# Nanobody variants against a Nocardia DUF3558 domain-containing protein

Target sequence: MRYGTGGEEPMTSWGKFLRGAALAMGAVVVLAGCEDGTGDTPPSTSVAATSTSAPTRSTDPDAALWNPCDLSDSAISATGLDPASKNKDAAGVDFTGWKVCGWRANSRWYDLTVFSGTPTLQDVQKRRDFESFTPQSVGTRNAVEFLDVGDSKQLKCSIAVEVAQGTVLFRVVTRYSIGKQGDPCVEVRRHASELAQYLPRN

Starting nanobody, numbered sequentially rather than by an antibody scheme: QVKLEESGGGLVQAGGSLRLSCAASGSTSIIRTMGWFRQAPGKEREFVADIDLKSGRTYYADSVKGRFTIYRDNYKNTVYLQMNSLKPEDTAVYYCNAELSFSNIDYWGQGTQVTVSS

This is the structural model for those sequences.
């Protein structure tokens, strides 16, 4: 039995991007679109794009980041996790700026942790502590499955799912004291699929 | 950075009782689960019981249900295993384990011998 291995990994070298960070002020150059009636093509274009281009309303920089601890006890129980094991603390993992929540599986050989943050799926794929990225779909959402660098026994598996605010990341970690009783990647895919209906919008 | 100190092992006749203690010290605030494993000569180490330090929920191997009780002292980061109705097949070295929150990092005690004579 190995003690203290499995690793802390330096994580967030590029994970500092906040979606709302900049709101580039030019986000809404209202003027250009609105005032210039020079669009002389009369038949044009009732591009009701106007309705879709009111993007200022669709990008609220103050929107609260979705919190995985808000998943209901019934949703958690239904995917085979123990609601009474809910825990916000994560040791050995640096997801600074992410909201985090975790639960123990009823099978008791692994824990699931869910992270919600503003880094994009692309930002996650640039992390040097992860490897073996495989494109996936979770419902209609883009996702990527991946492993931890240095996890030679494959005790962990993760799937990151694109959402409008950034990324929701599901992570299965084998309990070291118990050891693997199945495939962490099979379990993380199942949890992501079964919980997808509760995730924030794409 | 977590240390586990075990005590309470010994020799006892079948049908007897022992209580094991495990005291955690150091960076104990991030310990999620404490529990007991045992290893008999020539066998793999096996789970006995554990307790979730946040919820207080307990879990037992089938072989010990109804005979063993795990519980904690909320103020001392100490976990106890009350072992009743002991059988010769309970003879083993018993190890305390502490698991950190949502990681595969854990700590082990040195082990304490329990010997059940027939």
């Amino acid at each position: 039995m190995r003690y203290g291995t499995g690793g802390e990994e330096p994580m967030t070298s590029w994970g500092k991007f906040l979606r709302g960070a900049a709101l580039a002020m030019g986000a809404v150059v209202v003027l250009a679109g609105c005032e210039d009636g020079t669009g002389d093509t009369p038949p044009s274009t009732s591009v009701a794009a106007t309705s879709t281009s009111a993007p200022t309303r669709s990008t609220d920089p103050d929107a609260a980041l979705w919190n995985p601890c808000d998943l209901s006890d019934s949703a958690i129980s239904a995917t085979g996790l123990d609601p009474a094991s809910k825990n916000k603390d994560a040791a050995g993992v640096d997801f600074t700026g992410w909201k985090v929540c975790g639960w123990r599986a009823n099978s008791r050989w692994y824990d699931l942790t869910v992270f919600s943050g503003t880094p994009t799926l692309q930002d996650v794929q640039k992390r040097r502590d992860f490897e073996s990225f495989t494109p996936q779909s979770v419902g209609t959402r883009n996702a990527v499955e991946f492993l931890d660098v240095g996890d030679s026994k494959q005790l962990k598996c993760s799937i990151a799912v694109e959402v409008a605010q950034g990324t929701v990341l599901f992570r299965v970690v084998t309990r070291y004291s118990i050891g693997k009783q199945g495939d962490p990647c099979v379990e993380v895919r199942r949890h992501a699929s079964e919980l997808a209906q509760y995730l924030p919008r794409n | 950075q977590v240390k586990l100190e075990e005590s309470g092992g010994g020799l006892v006749q079948a049908g007897g009782s022992l209580r094991l203690s495990c005291a955690a010290s150091g960076s104990t605030s991030i310990i999620r689960t404490m529990g007991w494993f045992r290893q008999a000569p020539g066998k793999e180490r096996e789970f006995v019981a554990d307790i979730d330090l946040k919820s207080g929920r307990t879990y037992y191997a089938d072989s010990v249900k109804g005979r063993f009780t795990i519980y904690r002292d909320n103020y001392k980061n100490t976990v106890y295993l009350q072992m009743n109705s002991l059988k010769p097949e309970d003879t083993a070295v018993y190890y305390c384990n502490a698991e950190l929150s949502f990681s595969n990092i854990d700590y082990w005690g040195q082990g304490t011998q329990v010997t059940v004579s027939s």

Every structure and binding outcome here is computed, and none is measured.

## 1. Ser101Tyr and Asn104Gly

In the binder's CDR3, Ser101 rests on target Asp89 and shares a backbone hydrogen bond with target Ala91, while Asn104 lies against target Tyr176. The Ser101Tyr/Asn104Gly form is predicted to grip the target far less tightly.

Both new residues only graze the surface, and binder Phe102 loses target Asn87, Gly102 and Trp103. The bulky tyrosine may be pushing the loop out of place.

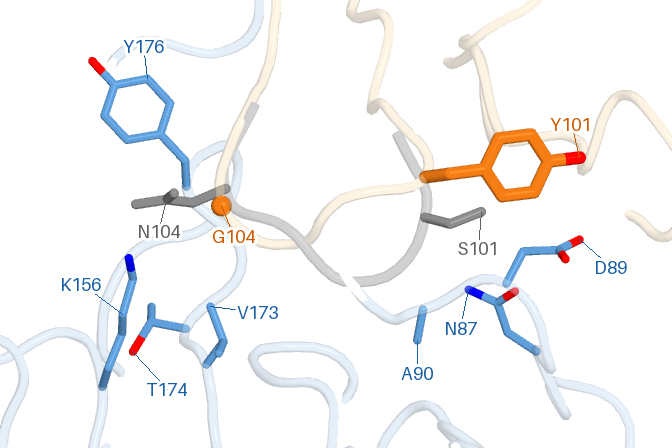
Ser101Tyr and Asn104Gly near target Asp89 and Tyr176, with old side chains gray, new ones orange and target residues blue. Throughout, dashed lines are the polar contacts of just the one model drawn; the text goes by what most predictions agree on, which may be fewer bonds.

## 2. Ile30Arg, Arg57Lys and Ser103Gln

Ile30 in CDR1 has no lasting contact, Arg57 in CDR2 forms a salt bridge with target Asp82, and Ser103 in CDR3 touches target Ala91. For this binder, the trio helps predicted binding, and it becomes the parent sequence.

Lys57 and Gln103 keep the old contacts, while Arg30 hydrogen-bonds to the backbone of target Gly92. That extra anchor may help, but the pose also shifts, so credit is uncertain.

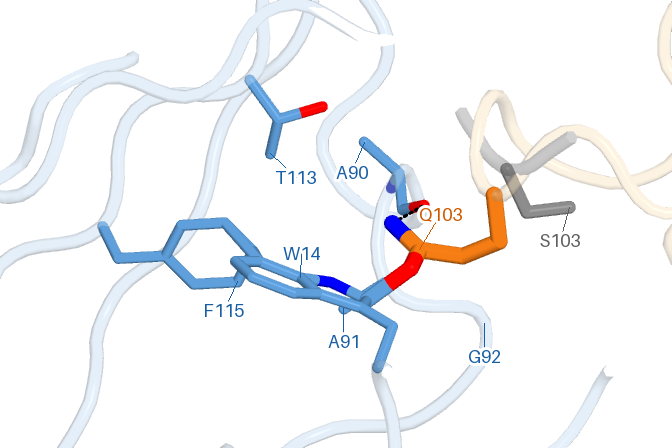
Ser103Gln near target Trp14 and Ala91, with the old binder overlaid on the new pose.

## 3. Ser55Met, Phe102Tyr and Asp106Glu

Ser55 in CDR2 grazes target Ala84. Phe102 nestles among target Ser85, Asn87, Ala90, Gly102, Trp103 and Asp111, and Asp106 hydrogen-bonds to the backbone of target Ser177. With these mutations, binding drops sharply, per the model.

No reliable complex emerges, so contacts cannot show which mutation is responsible.

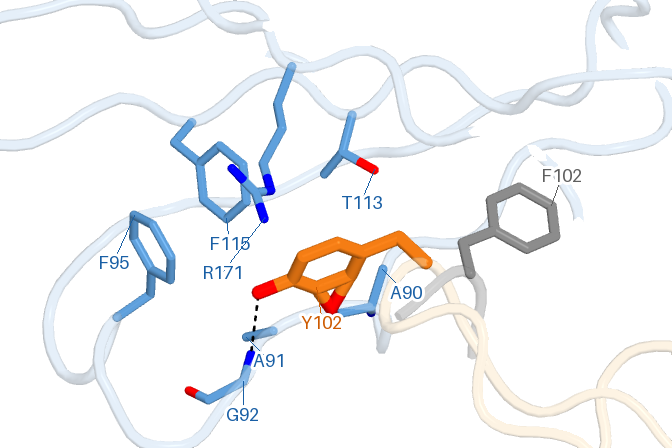
Phe102Tyr with target Ala90, Phe95 and Thr113.

## 4. Ser101Gln, Phe102Arg and Asn104Val

Ser101 skims the target loop around Asp89, Phe102 fills its pocket, and Asn104 touches target Val173 and Tyr176. Computationally, this variant binds very unfavorably compared with the parent sequence.

Gln101 contacts target Asn87 and Asp89, and Val104 keeps Tyr176, but Arg102 leaves the pocket. A charged, flexible side chain is probably a poor substitute for the ring.

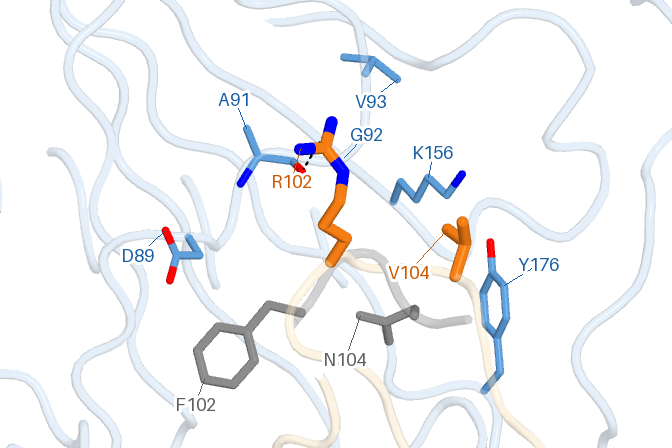
Phe102Arg and Asn104Val near target Gly92 and Tyr176, with the old binder overlaid on the new pose.

## 5. Asp52Ser and Phe102Gly

Asp52 in CDR2 brushes target Ala84 and Ser85, and Phe102 sits against target Trp103 and its neighbors. The predicted affinity of this pair trails that of the parent sequence.

Ser52 makes no stable contact. Binder Gly102 finds a backbone hydrogen bond with target Gly92, which probably cannot repay the lost packing.

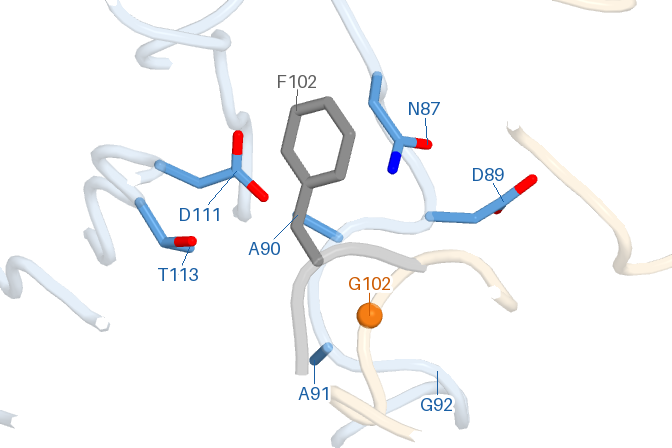
Phe102Gly with target Asn87, Gly92 and Asp111.

## 6. Ser55Thr and Glu99Gly

Ser55 is peripheral, whereas Glu99 in CDR3 forms salt bridges with target Arg104 and Arg175 and hydrogen-bonds to target Ser177. The doubly mutated binder is expected to grip much less tightly.

The model cannot place it with confidence. Removing the acid that pairs with those arginines is the likelier cause.

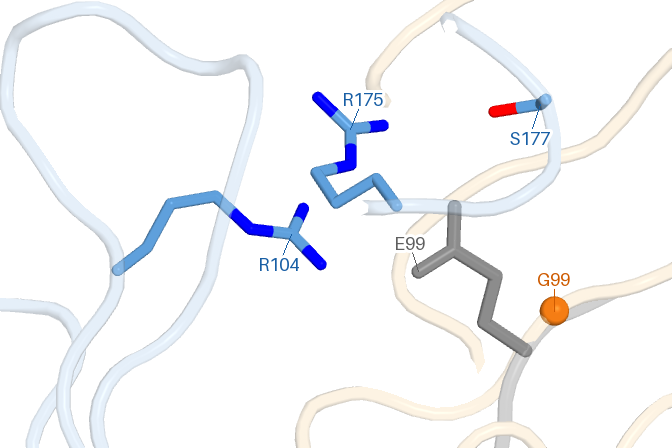
Glu99Gly with target Arg104, Arg175 and Ser177.

## 7. Ser101Thr and Phe102Met

Ser101 lies lightly along the target's Asp89 loop, beside Phe102 in the pocket. Together, these mutations hinder modelled binding.

Met102 reaches the same pocket residues and adds a backbone hydrogen bond with target Ala90. Thr101 meets target Gly92, while binder Arg30 stops packing there and binder Asp106 loses its bond to target Ser177. Those losses may outweigh the filled pocket.

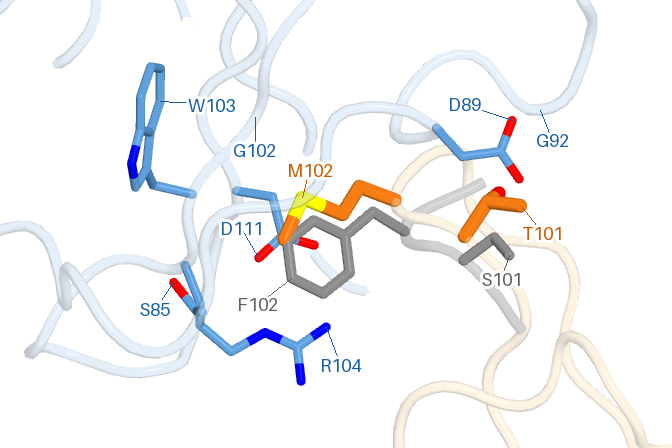
Phe102Met and Ser101Thr with target Gly92, Trp103 and Asp111.

## 8. Glu99Leu and Ile105Leu

Glu99 bridges target Arg104 and Arg175, while Ile105 in CDR3 has no consistent partner. With leucine at both positions, predicted binding falls steeply.

No dependable pose results. Leucine supplies bulk without charge, suggesting that position 99 needs more than space filling.

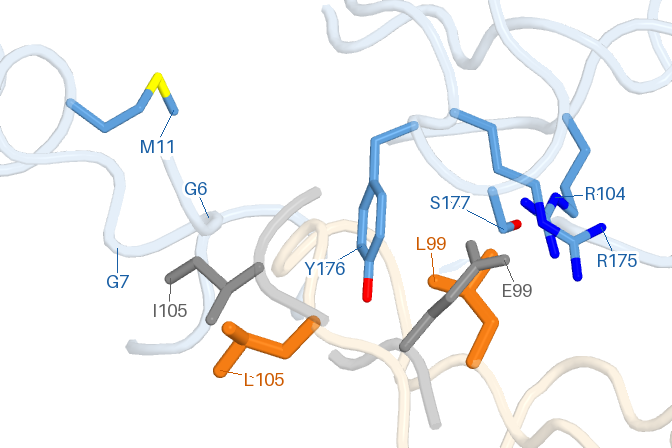
Glu99Leu and Ile105Leu with target Arg104, Arg175 and Tyr176.

## 9. Phe102Gln, Gln103Phe and Asn104Phe

These consecutive CDR3 residues touch the target's Trp103 pocket, Ala91 and Tyr176, respectively. In the model, the variant compares very poorly with the parent sequence.

Its placement is uncertain, but rings farther along the loop apparently cannot stand in for the one at 102.

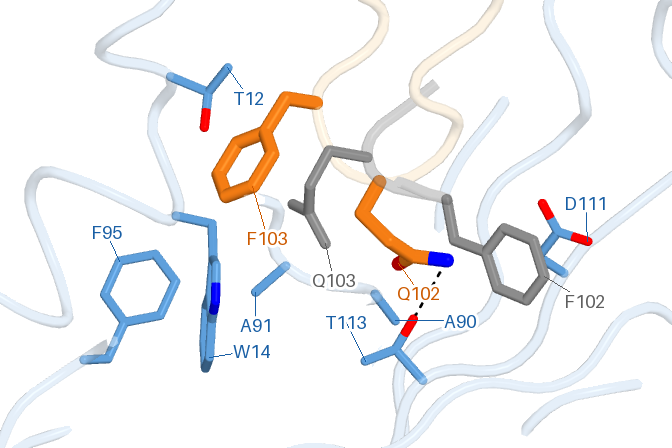
Phe102Gln and Gln103Phe with target Trp14, Ala91 and Asp111.

## 10. Asp50Lys and Phe102Arg

Asp50 in CDR2 forms salt bridges with target Arg108 and Arg175, and Phe102 occupies the pocket. The computed affinity falls far short of the parent sequence's.

No convincing complex forms. Lys50 would face like charges and Arg102 could forfeit the ring's packing, so either may be responsible.

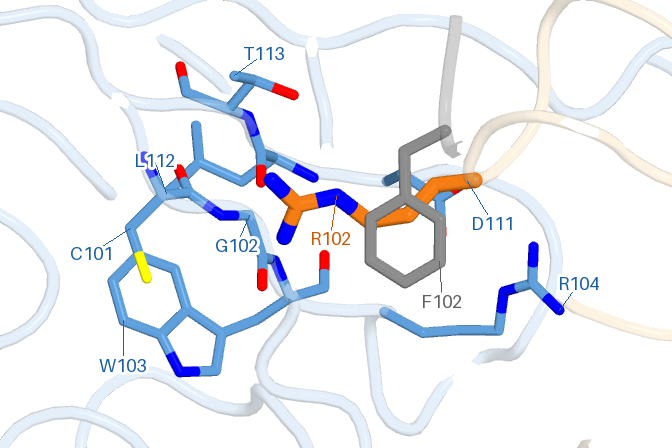
Phe102Arg near target Trp103 and Asp111, with the variant overlaid on the earlier design's pose.

## 11. Arg32Tyr and Asp106Glu

Arg32 in CDR1 hydrogen-bonds to the backbone of target Ser85 and Lys86 and leans on Asn87. Asp106 bonds to the backbone of target Ser177. This form is predicted to grip more tightly and becomes the parent sequence.

Tyr32 keeps the Asn87 contact, while Glu106 only brushes the target. As the pose shifts, binder Asp52 gains salt bridges with target Arg104 and Arg108. Removing a positive charge near this basic patch may allow a better fit.

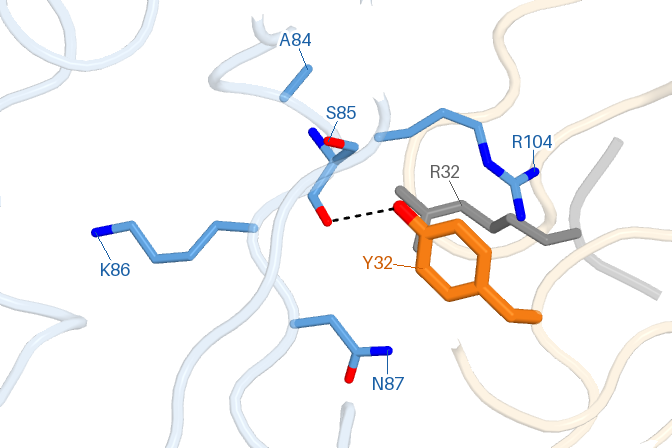
Arg32Tyr with target Ser85, Asn87 and Arg104.

## 12. Lys57Tyr, Ser101Thr and Phe102Leu

Lys57 pairs with target Asp82, and Ser101 skims target Ala90 and Gly92. Phe102 fills the pocket and shares a backbone hydrogen bond with Ala90. These mutations severely hinder predicted binding.

No trustworthy pose appears. Losing a salt bridge and an aromatic ring together may be too costly.

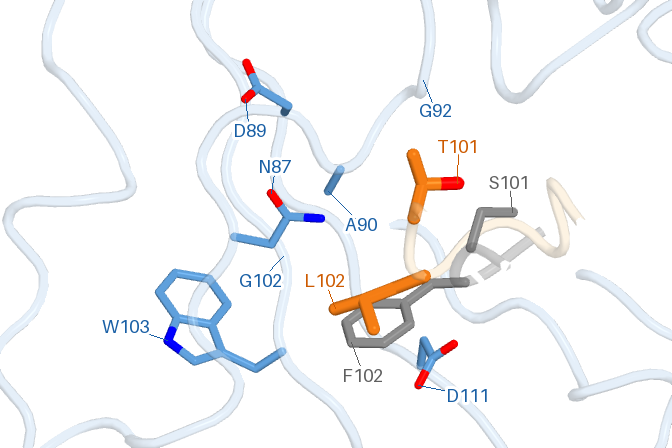
Phe102Leu and Ser101Thr with target Ala90, Gly92 and Trp103.

## 13. Ser55Gln and Ser101Glu

Both serines make glancing contacts, Ser55 with target Ala84 and Ser101 with target Ala90 and Gly92. With this pair, binding drops heavily, per the model.

The replacements also make little contact, but the binder moves, and framework residues Phe37 and Phe47 lose target Ile178. Glu101 may be repelled by nearby target Asp89.

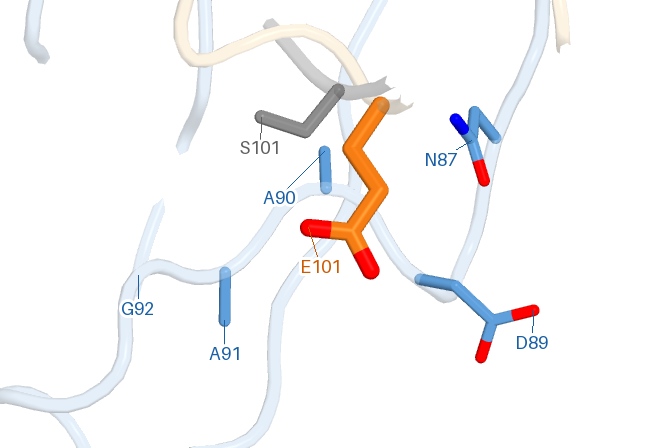
Ser101Glu with target Asn87, Asp89 and Ala91.

## 14. Arg30His and Tyr59Gln

Arg30 bonds to the backbone of target Gly92 and forms a salt bridge with target Asp94. Tyr59 in CDR2 lies against target Arg108 and hydrogen-bonds to it. Computationally, this variant binds less favorably than the parent sequence.

His30 rests on target Asp89, and Gln59 touches Arg108 without the hydrogen bond. Tyrosine's ring and hydroxyl may suit that arginine better, though His30 could also contribute.

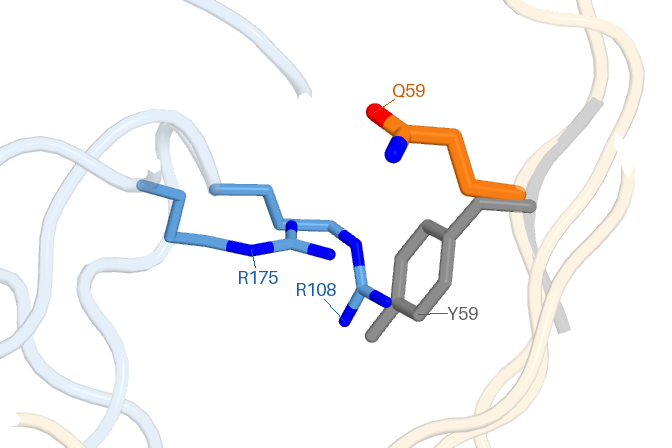
Tyr59Gln with target Arg108 and Arg175, with the old binder overlaid on the new pose.

## 15. Ser55Asp and Glu99Asp

Ser55 lies near target Ala84, and Glu99 reaches target Arg104 and Arg175. The expected affinity lags far behind that of the parent sequence.

Asp99 keeps the charge but loses both salt bridges, suggesting that side-chain length matters too. Asp55 adds possible repulsion from target Asp82.

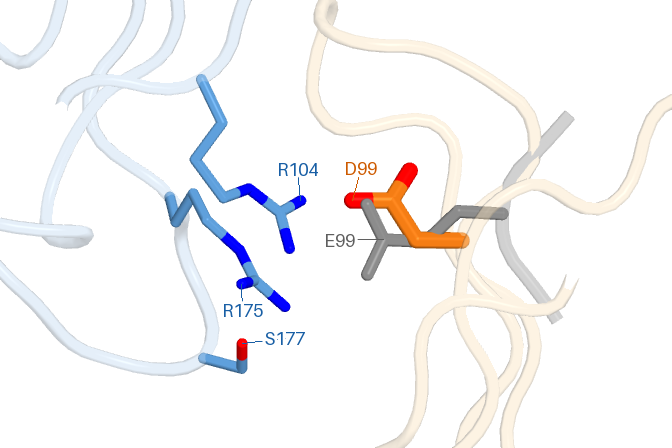
Glu99Asp with target Arg104, Arg175 and Ser177.

## 16. Arg30Leu and Asn104Gly

Arg30 engages target Gly92 and Asp94, while Asn104 hydrogen-bonds to the backbone of target Thr174 and Tyr176. This form grips more tightly in the prediction and is carried forward.

Leu30 settles against target Asp89 and Gly92. Gly104 makes little contact, but binder Glu106 gains hydrogen bonds to the backbone of target Tyr176 and Ser177, perhaps because glycine lets the loop adjust. Asn104Gly also appears in variant 1, so its value may depend on the accompanying residues.

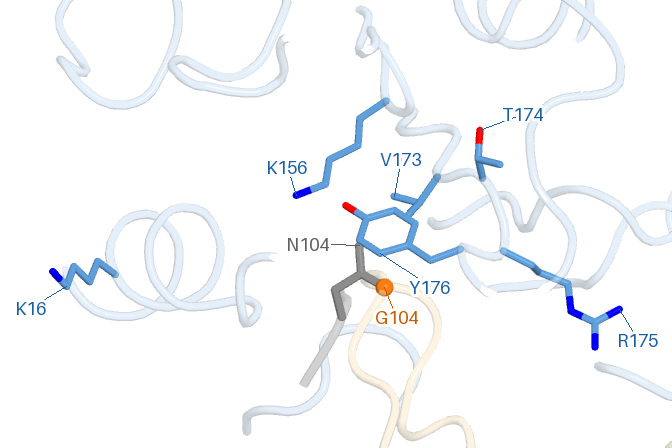
Asn104Gly with target Val173, Thr174 and Tyr176.

## 17. Lys57Ile and Phe102Tyr

Lys57 holds its salt bridge with target Asp82, and Phe102 sits in the pocket. For this binder, the pair weakens modelled binding.

Tyr102 keeps the pocket contacts and adds a hydrogen bond to the backbone of target Ser85. Ile57 loses the salt bridge, and binder Asp52 and Tyr59 lose their bonds to target Arg108, making CDR2 the likelier source of the decline.

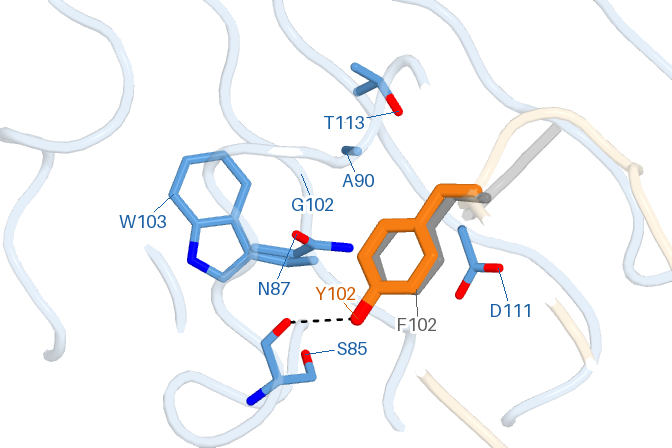
Phe102Tyr with target Ser85, Trp103 and Asp111.

## 18. Tyr32Arg, Gln103Ala and Gly104Asp

Tyr32 lies against target Ser85, Asn87 and Arg104. Gln103 now hydrogen-bonds to target Trp14, Thr113, Arg171 and the Ala90 backbone, while Gly104 skims target Val173 and Tyr176. With these mutations, binding plunges, per the model.

Arg32 keeps only target Ser85, Ala103 loses its partners, and Asp104 touches target Val173. Binder Asp52 also loses its salt bridges. Both the missing glutamine network and the restored positive charge probably contribute.

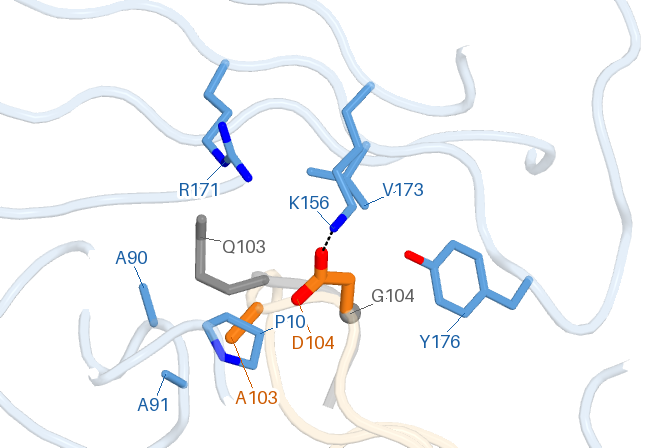
Gln103Ala and Gly104Asp with target Ala90, Arg171 and Val173.

## 19. What the predictions favor

Variant 16 is the best overall, with a confidently modelled interface and far better predicted binding than the start. It carries Ile30Leu, Arg32Tyr, Arg57Lys, Ser103Gln, Asn104Gly and Asp106Glu.

Final sequence: QVKLEESGGGLVQAGGSLRLSCAASGSTSLIYTMGWFRQAPGKEREFVADIDLKSGKTYYADSVKGRFTIYRDNYKNTVYLQMNSLKPEDTAVYYCNAELSFQGIEYWGQGTQVTVSS

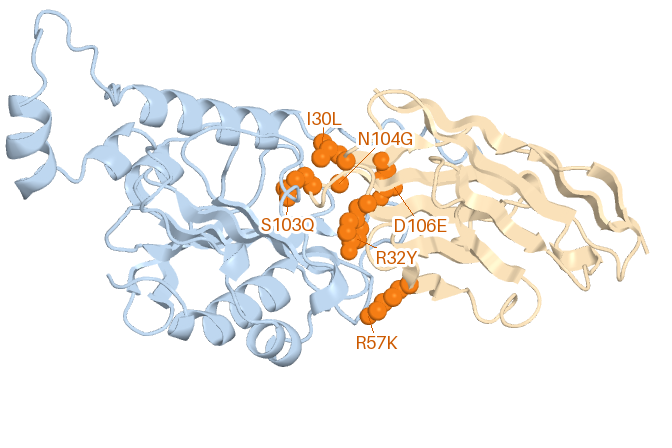
The final complex, with the target pale blue, the binder pale orange and side chains that differ from the start as orange spheres.

Because mutations always come in groups, individual preferences are inferences. The predictions favor acids at binder positions 50, 52 and 99 facing target Arg104, Arg108 and Arg175, with glutamate's reach at 99. Around them, the binder's Tyr32 and Tyr59 lie against the arginines, and its Lys57 pairs with target Asp82.

In CDR3, they favor phenylalanine at 102 for the pocket by target Trp103, and glutamine at 103 for hydrogen bonds to target Trp14, Thr113 and Arg171. Binder Gly104 and Glu106 suit the target's Tyr176 and Ser177 stretch, while framework Phe37, Phe47 and Trp108 cover target Ser177 and Ile178. Binder Leu30 adds packing at target Asp89 and Gly92.

The models argue against positive charge at binder positions 32 and 50, a shorter or neutral residue at 99, and charged or tiny residues at 102. Every variant that enlarges Ser55 or Ser101 also fares worse, so both are best kept small despite their light contacts.